A nanobody against an Xcc1710-like domain

A glutamate sits on a strand in the middle of this binding site, a negative charge among leucine, isoleucine and methionine neighbours. It belongs to the target, an Xcc1710-like domain-containing protein from Pseudomonadota.

Target sequence: MKLQPDKFDVQTISGYGPGWIGLDGEKITTSLVVGSRGQRFDWECARYSELSAAHFARLVDSGPELVLFGSGDRLRFPQPAWLQALVERRIGIETMDTAAACRTYNILAGEGRHVVAALLLESP

Starting nanobody (VHH) sequence: QLQLVESGGGLVQAGGSLRLSCTASGSTLGMGWFRQGPGKEREFVAYIVVGIGTTYYADSVKGRFTISRDNAKNTLYLQMNSLKSEDTAVYYCAAQDLRNLMSLVWGKGTRVTVSS

Predicted structure:
């Protein structure tokens, strides 16, 4: 049986667990931004308390229709002051724990949606 | 513009139950409940992520409250059992909307009073 080409040619998260995310055969242990149009970079934060408007401003450059915020090991909403760039660009944000964000990213990216997931991994 | 309308609040005896409802005027991402007790700041109660259905609860309500959503009716529910006087508050529905200017859109609230 010949399989059809899969629309999952997009970057997808291959696994996740406490303190790590799997992407492209790599185990990543620092906070990560991943996008369905090939975006990938270090989010440069190790704690929720280190987040800032500048961190969220980096998420808008590719023009995603939705940002997924994985807030670490539990649900924590972003401060409204952090969201200025998203508000200006009219980009929505959905907040959940990081594991849920990984699952949600894969679903939406697999559907062909332009999404960016900002995934917090907190370190001691 | 997304609008949220809560209902189901009222007066109930301690140990009793209430079910709160919140109807959204359009599609939402996640939805949840917050509450503000007398002289207190607004606090998180429960939240559900639409699609994957992941739920979150404040420790103070785990095992007593159940959040659920009827996707066909765009309606969020909070089943509150074993109510305590500490549960007295105005309960606010909140939702994440793709187009909102803030992370959450809020309803007007519904009052719950638990008498001893």
């Amino acid at each position: 049986m010949k399989l059809q080409p899969d629309k999952f040619d997009v970057q997808t998260i291959s696994g996740y667990g406490p303190g790590w995310i799997g992407l492209d055969g790599e185990k990543i242990t620092t906070s990560l931004v991943v996008g369905s149009r090939g975006q990938r970079f270090d989010w440069e934060c190790a704690r929720y308390s280190e987040l800032s408007a500048a961190h969220f401003a980096r998420l808008v450059d590719s023009g995603p229709e939705l940002v997924l915020f994985g807030s670490g090991d539990r649900l924590r909403f972003p401060q409204p002051a952090w969201l200025q760039a998203l508000v200006e660009r009219r980009i929505g944000i959905e907040t959940m724990d990081t594991a849920a964000a990984c699952r949600t990213y894969n679903i939406l990216a697999g559907e062909g949606r332009h999404v960016v997931a900002a995934l917090l991994l907190e370190s001691p | 513009q997304l609008q949220l309308v809560e209902s189901g609040g009222g007066l109930v005896q301690a140990g009793g139950s209430l079910r709160l409802s919140c109807t959204a005027s359009g599609s939402t991402l996640g939805m949840g409940w917050f509450r503000q007790g007398p002289g207190k700041e607004r606090e998180f109660v429960a939240y559900i992520v639409v699609g994957i259905g992941t739920t979150y609860y404040a420790d103070s309500v785990k095992g007593r409250f159940t959040i659920s959503r009827d996707n066909a009716k765009n309606t969020l529910y909070l089943q509150m059992n074993s109510l305590k006087s500490e549960d007295t508050a105005v309960y606010y529905c909140a939702a994440q909307d793709l187009r909102n200017l803030m992370s959450l859109v809020w309803g007007k609230g519904t009052r719950v009073t638990v008498s001893s």

Every structure and binding outcome here comes from computation, and none from experiment. Numbering runs sequentially along each chain, without an antibody scheme.

That glutamate is Glu94. At the start, the binder meets it with Leu29 and with hydrogen bonds from Tyr47 and the Gly30 backbone. Binder Phe44, Tyr47 and Tyr56 gather around target Leu75, while binder Val49 rests against target Met96. Each variant is built from, and compared with, the best design so far, called the incumbent.

The first variant changes Gly51 to Val, Tyr56 to Asn and Gln96 to Arg, and predicted binding is much stronger. Where glutamine only grazes the target, Arg96 forms a salt bridge with Glu94, hydrogen bonds to the Ile93 backbone and lies against Leu66. Val51 brushes target Thr104 and Ile107, whereas Asn56 gives up the tyrosine's hydrogen bonds to target Asp97. The binder also shifts, bringing its Leu29 onto target Leu108 and its Phe44 onto Phe77, and losing the Gly30 hydrogen bond. The new charge pair plausibly helps, but the three substitutions cannot be separated here. All pass into the new incumbent.

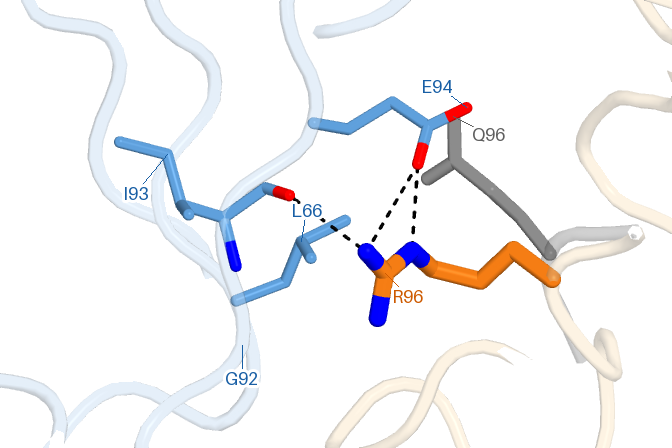
Gln96 to Arg, overlaid in the new pose, with the old side chain gray, the new one orange and target Leu66, Ile93 and Glu94 blue. Throughout, dashed lines are the polar contacts of just the one model drawn; the description keeps to bonds found in a majority of the models.

With Leu29 to Ile and Ile52 to Gln, the design comes out far behind in the prediction. Ile29 still touches target Glu94 but misses Leu108, perhaps because it branches closer to the backbone. Gln52 stays against target Ala100 and Arg103, yet its backbone no longer hydrogen bonds to that arginine. Either loss could matter.

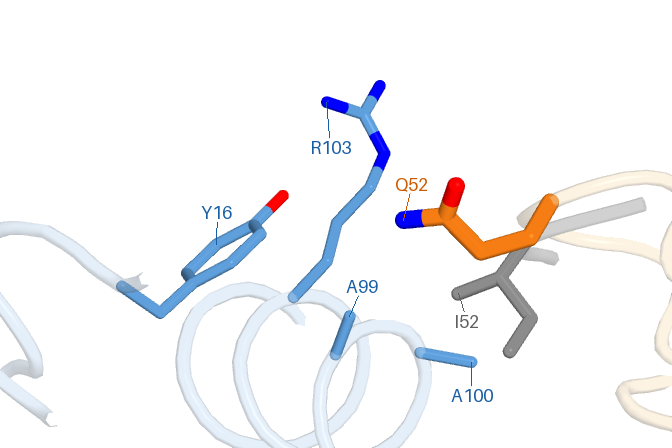
Ile52 to Gln, overlaid in the new pose, beside target Ala100 and Arg103.

Changing Arg96 to Trp makes predicted binding much weaker. The variant cannot be placed reliably on the target, so its contacts are unknown. Tryptophan is rigid and neutral, and it presumably cannot replace a flexible, charged side chain that reaches both target Glu94 and the Ile93 backbone.

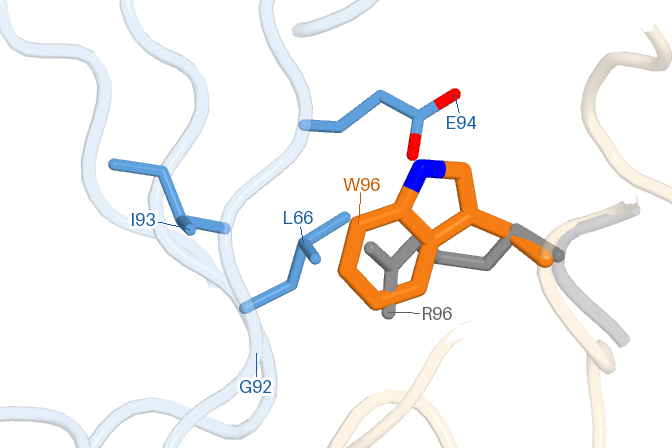
Arg96 to Trp, superimposed on the incumbent's pose, with target Leu66, Ile93 and Glu94.

When Leu101 goes to Tyr, the modelled interface deteriorates sharply. In the incumbent, this leucine nestles among target Glu65, Leu66 and Arg113. No dependable arrangement emerges with tyrosine, whose longer, hydroxyl-tipped ring may not fit that space.

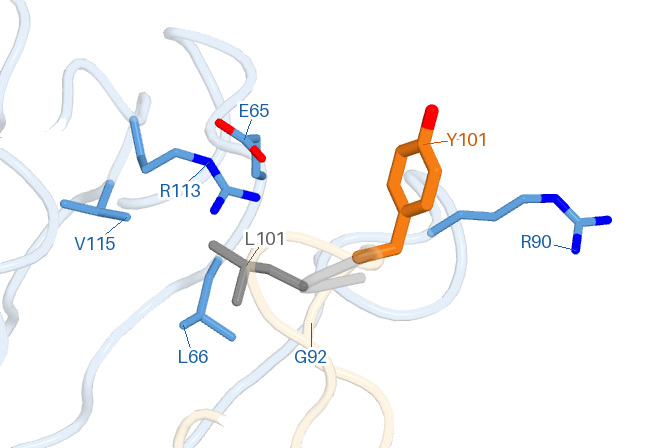
Leu101 to Tyr, superimposed on the incumbent's pose, among target Glu65, Leu66 and Arg113.

A variant combining Asn56 to Ser, Arg96 to Lys and Leu101 to Phe falls far behind in the prediction. Its position on the target is uncertain. Lysine keeps the charge facing target Glu94 but lacks arginine's broad hydrogen-bonding group, phenylalanine again puts a ring at binder position 101, and serine offers less surface to target Leu75. Any of these could contribute.

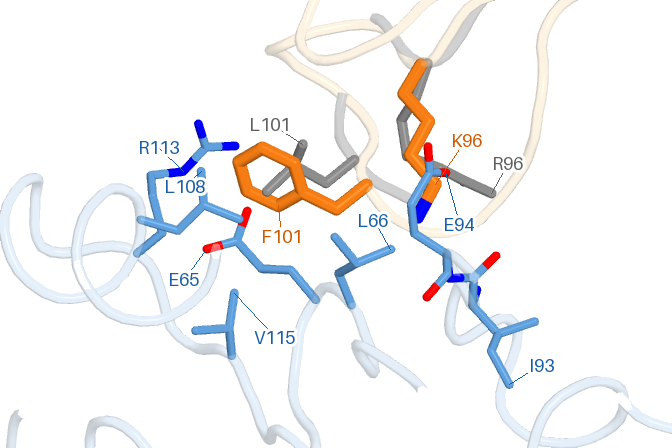
Leu101 to Phe and Arg96 to Lys, superimposed on the incumbent's pose, near target Leu66, Glu94 and Arg113.

Next comes Val49 to Ile, and the modelled interface improves. Both side chains lean on target Met96, so no new partner explains the gain. Isoleucine's extra carbon probably fills the space beside the nonpolar methionine more fully. This variant becomes the incumbent.

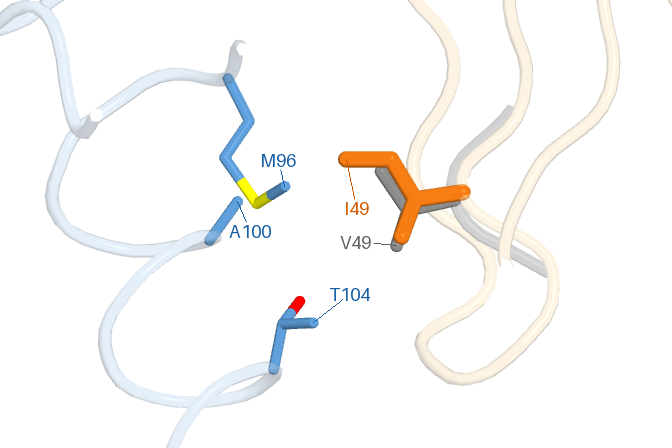
Val49 to Ile beside target Met96, Ala100 and Thr104.

Taking Leu29 to Gly leaves predicted binding much weaker. Leucine spans target Glu94 and Leu108, linking a strand to a helix, and without it the model finds no convincing placement. Glycine both removes the side chain and loosens the backbone, and either effect could unsettle this binder loop.

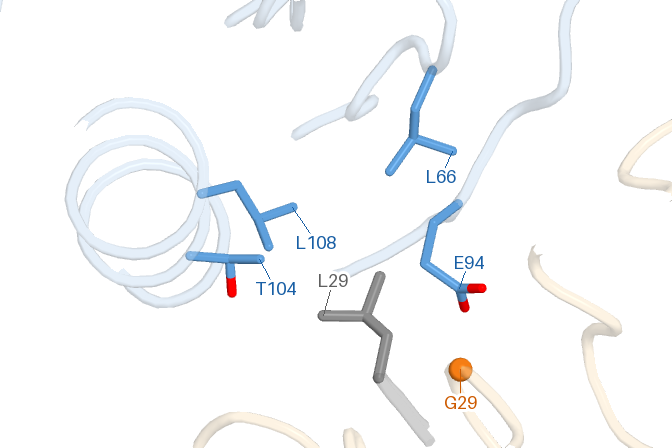
Leu29 to Gly, with target Leu66, Glu94, Thr104 and Leu108.

Pairing Asn56 to Leu with Asn100 to Trp causes a large deterioration in the modelled interface. In the incumbent, Asn56 contacts target Leu75 and Asn100 only skims target Arg113. Both replacements are more hydrophobic, but the resulting complex is too uncertain to show which one causes trouble.

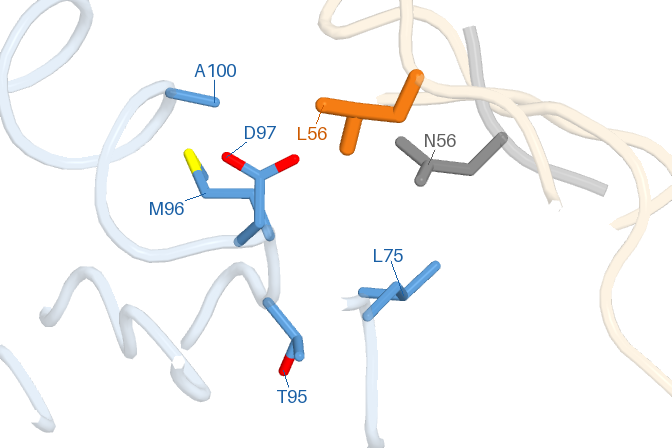
Asn56 to Leu near target Leu75, Met96 and Asp97.

For Tyr47 to Phe, Val51 to Leu and Arg96 to Glu together, predicted binding is far weaker. No trustworthy geometry is available, but chemistry suggests why. Phenylalanine lacks the hydroxyl that bonds to target Glu94, and glutamate would confront that residue with a like charge. The effect of enlarging Val51, which now rests on target Ile107, cannot be separated out.

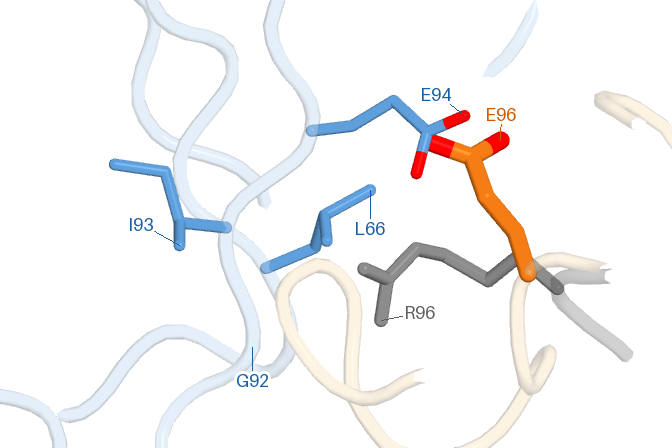
Arg96 to Glu, superimposed on the incumbent's pose, facing target Leu66, Ile93 and Glu94.

The variant with Asn56 to Tyr and Met102 to Arg comes out ahead in the prediction. Tyrosine, the starting residue here, covers target Leu75, Met96 and Asp97 and hydrogen bonds to both the side chain and backbone of Asp97, whereas asparagine reaches only Leu75. A ring with a polar tip suits this mixed patch. Arg102 trades methionine's backbone hydrogen bond with target Gly92 for contact with Glu65 and a hydrogen bond to the Arg90 backbone. Both substitutions are carried forward.

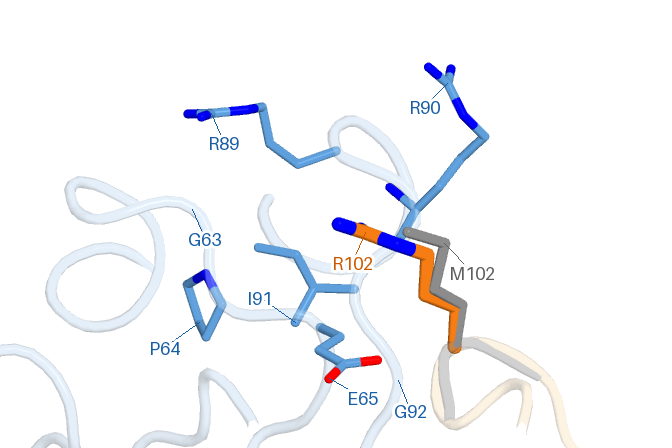
Met102 to Arg beside target Glu65, Arg90 and Gly92.

Predicted binding is weaker after Arg96 to Ser and Arg99 to Asp. Serine still hydrogen bonds to target Glu94, but the salt bridge and the contacts with Leu66 and Ile93 disappear, and binder Val51 leaves target Ile107. Binder position 99 only grazes target Arg113 in either form. The contacts therefore point toward position 96, although the charge reversal may also count.

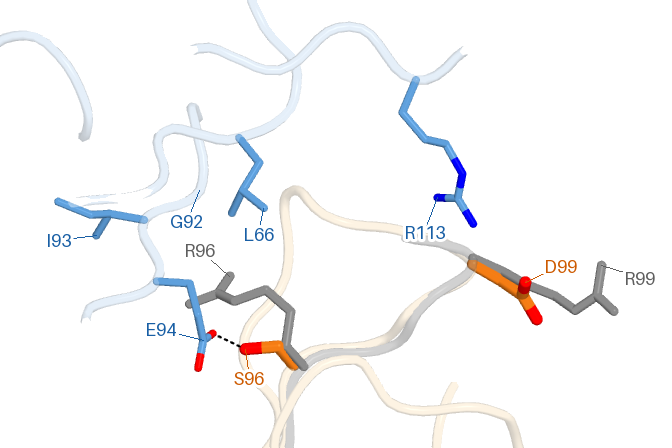
Arg96 to Ser and Arg99 to Asp, with target Leu66, Ile93, Glu94 and Arg113.

Shortening both Leu29 to Val and Ile49 to Val leaves predicted binding about the same. Val29 keeps target Leu108 while losing Glu94, and Val49 still meets target Met96. Since isoleucine is preferred at 49 in the earlier comparison, something may compensate, possibly a new hydrogen bond from binder Arg102 to the target's Arg89 backbone. The incumbent stays.

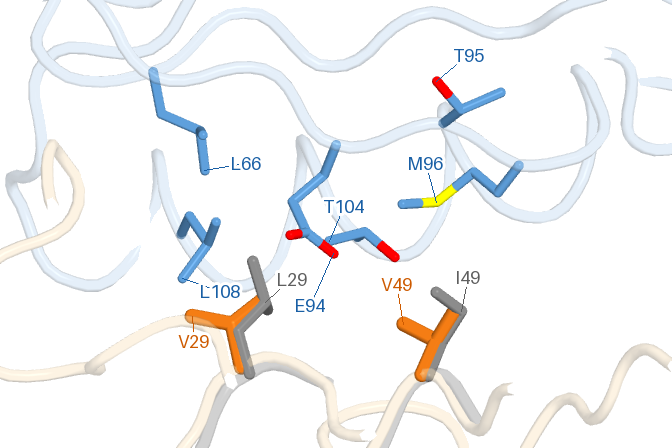
Leu29 to Val and Ile49 to Val near target Glu94, Met96 and Leu108.

With Leu29 to Asp, Arg96 to Thr and Leu104 to Arg, the modelled interface deteriorates greatly. The binder has no well-defined placement. Aspartate would bring negative charge toward target Glu94 and nonpolar Leu108 just as threonine removes the salt bridge, a plausibly costly combination. Binder Leu104 has no consistent target contact to lose.

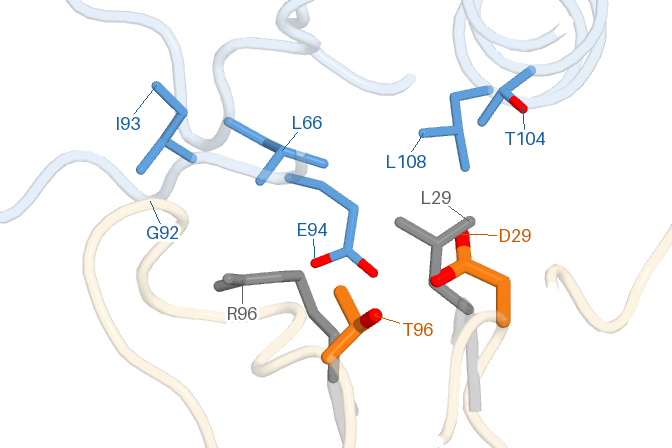
Arg96 to Thr and Leu29 to Asp, superimposed on the incumbent's pose, with target Leu66, Glu94 and Leu108.

On its own, Arg96 to Tyr puts the design far behind in the prediction. Tyrosine lies against target Phe77, Ile93 and Glu94 and hydrogen bonds to Thr95, but it cannot form the salt bridge. The binder shifts and, despite some gains elsewhere, loses the contacts of its Leu29, Ile52 and Leu98 with target Leu108, Arg103 and Arg113, by packing in the first two cases and a hydrogen bond in the third. The new contacts apparently do not repay those they displace.

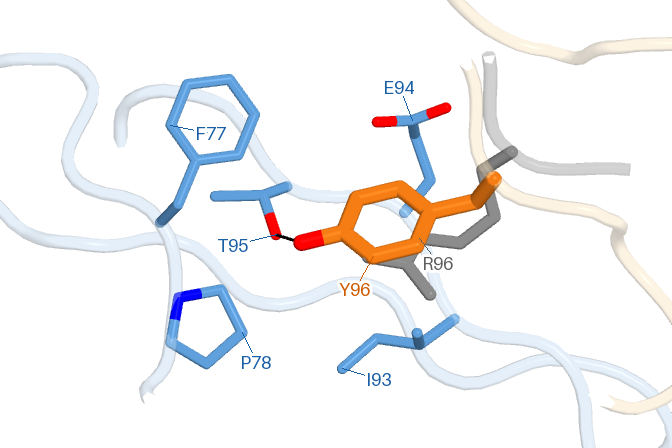
Arg96 to Tyr, overlaid in the new pose, beside target Phe77, Ile93, Glu94 and Thr95.

Trimming Arg102 to Ala gives a variant roughly level in the prediction. Alanine loses the hydrogen bond to the target's Arg90 backbone and only brushes Glu65, so the arginine's contacts appear dispensable. This hints that Tyr56 supplies the gain when the two arrive together, though removing methionine could also matter. The incumbent retains Arg102.

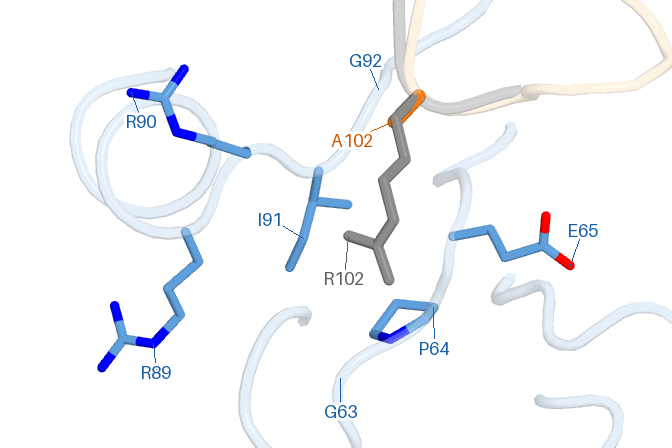
Arg102 to Ala near target Glu65, Arg90 and Gly92.

Leu29 to Gly, now made in the current incumbent, again gives much weaker predicted binding. This time the contacts can be read: glycine loses target Leu108 and scarcely reaches Glu94. Binder Arg96 also slips off target Leu66, and Arg102 loses its bond to the Arg90 backbone, suggesting that the leucine helps seat other parts of the interface.

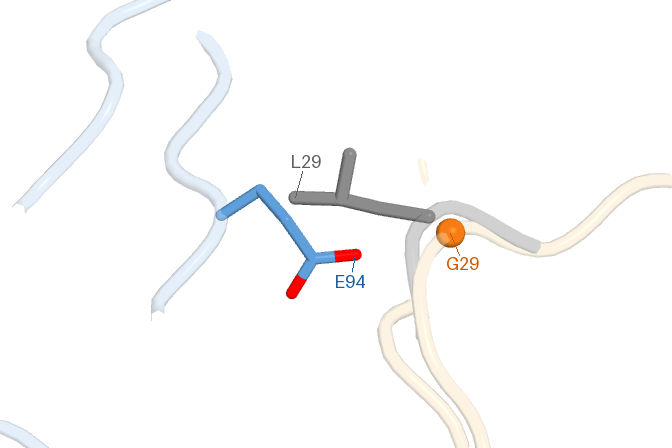
Leu29 to Gly, overlaid in the new pose, beside target Glu94.

Combining Tyr56 to Gln with Arg102 to Tyr makes the modelled interface deteriorate. Glutamine keeps target Leu75 but loses Met96 and the hydrogen bonds to Asp97. Tyr102 settles against target Arg90 and Ile91, away from Glu65. Because position 102 tolerates alanine, losing Tyr56 is the likelier cause, although a ring at 102 may carry its own cost.

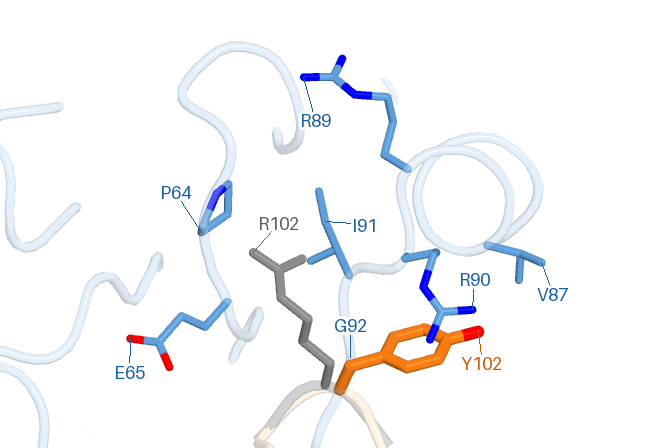
Arg102 to Tyr, with target Glu65, Arg90 and Ile91.

A variant carrying Leu98 to Ala and Arg102 to Leu comes out far behind in the prediction. Ala98 preserves the backbone hydrogen bond to target Arg113, Leu102 exchanges arginine's contacts for packing against target Arg90 and Ile91, and binder Leu29 loses touch with Glu94. These modest differences do not readily explain so large a drop.

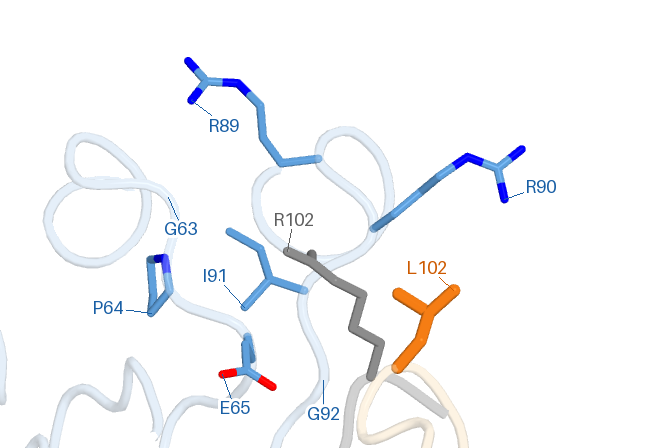
Arg102 to Leu beside target Glu65, Arg90 and Ile91.

The best design overall is the incumbent formed by Asn56 to Tyr and Met102 to Arg. It differs from the start by Val49 to Ile, Gly51 to Val, Gln96 to Arg and Met102 to Arg. Its predicted binding is much stronger than the start's, and its interface is modelled with confidence.

Final nanobody sequence: QLQLVESGGGLVQAGGSLRLSCTASGSTLGMGWFRQGPGKEREFVAYIIVVIGTTYYADSVKGRFTISRDNAKNTLYLQMNSLKSEDTAVYYCAARDLRNLRSLVWGKGTRVTVSS

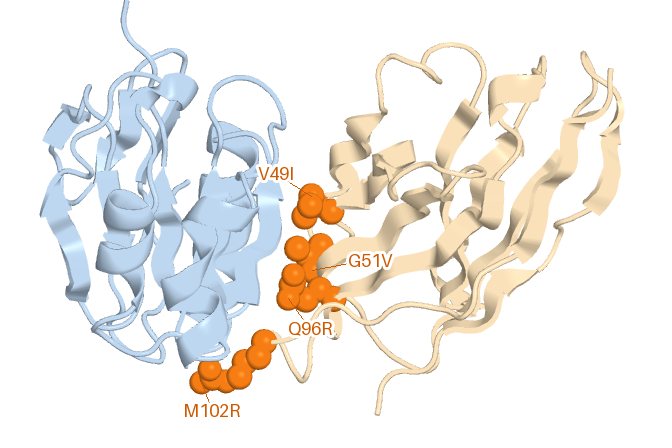
The whole final complex, with the target pale blue, the binder pale orange and side chains that differ from the start as orange spheres.

The predictions favor a binder that answers target Glu94 with both charge and hydrogen bonds, through Arg96 supported by Tyr47. Around that centre they favor aliphatic side chains: Leu29 reaching target Leu108 (valine may also serve), Ile49 against Met96, and Leu101 beside Leu66. Tyrosine is preferred at binder position 56, where it covers target Leu75 and bonds to Asp97. Binder Val51 and Ile52 line the target helix, though neither is tested alone, while position 102 accepts alanine about as well as arginine.

The predictions disfavor glycine at binder position 29 and aromatic rings at 96 or 101, and every variant that gives up Arg96 falls behind. Acidic side chains facing target Glu94 also look best avoided, although that evidence comes only from combined substitutions.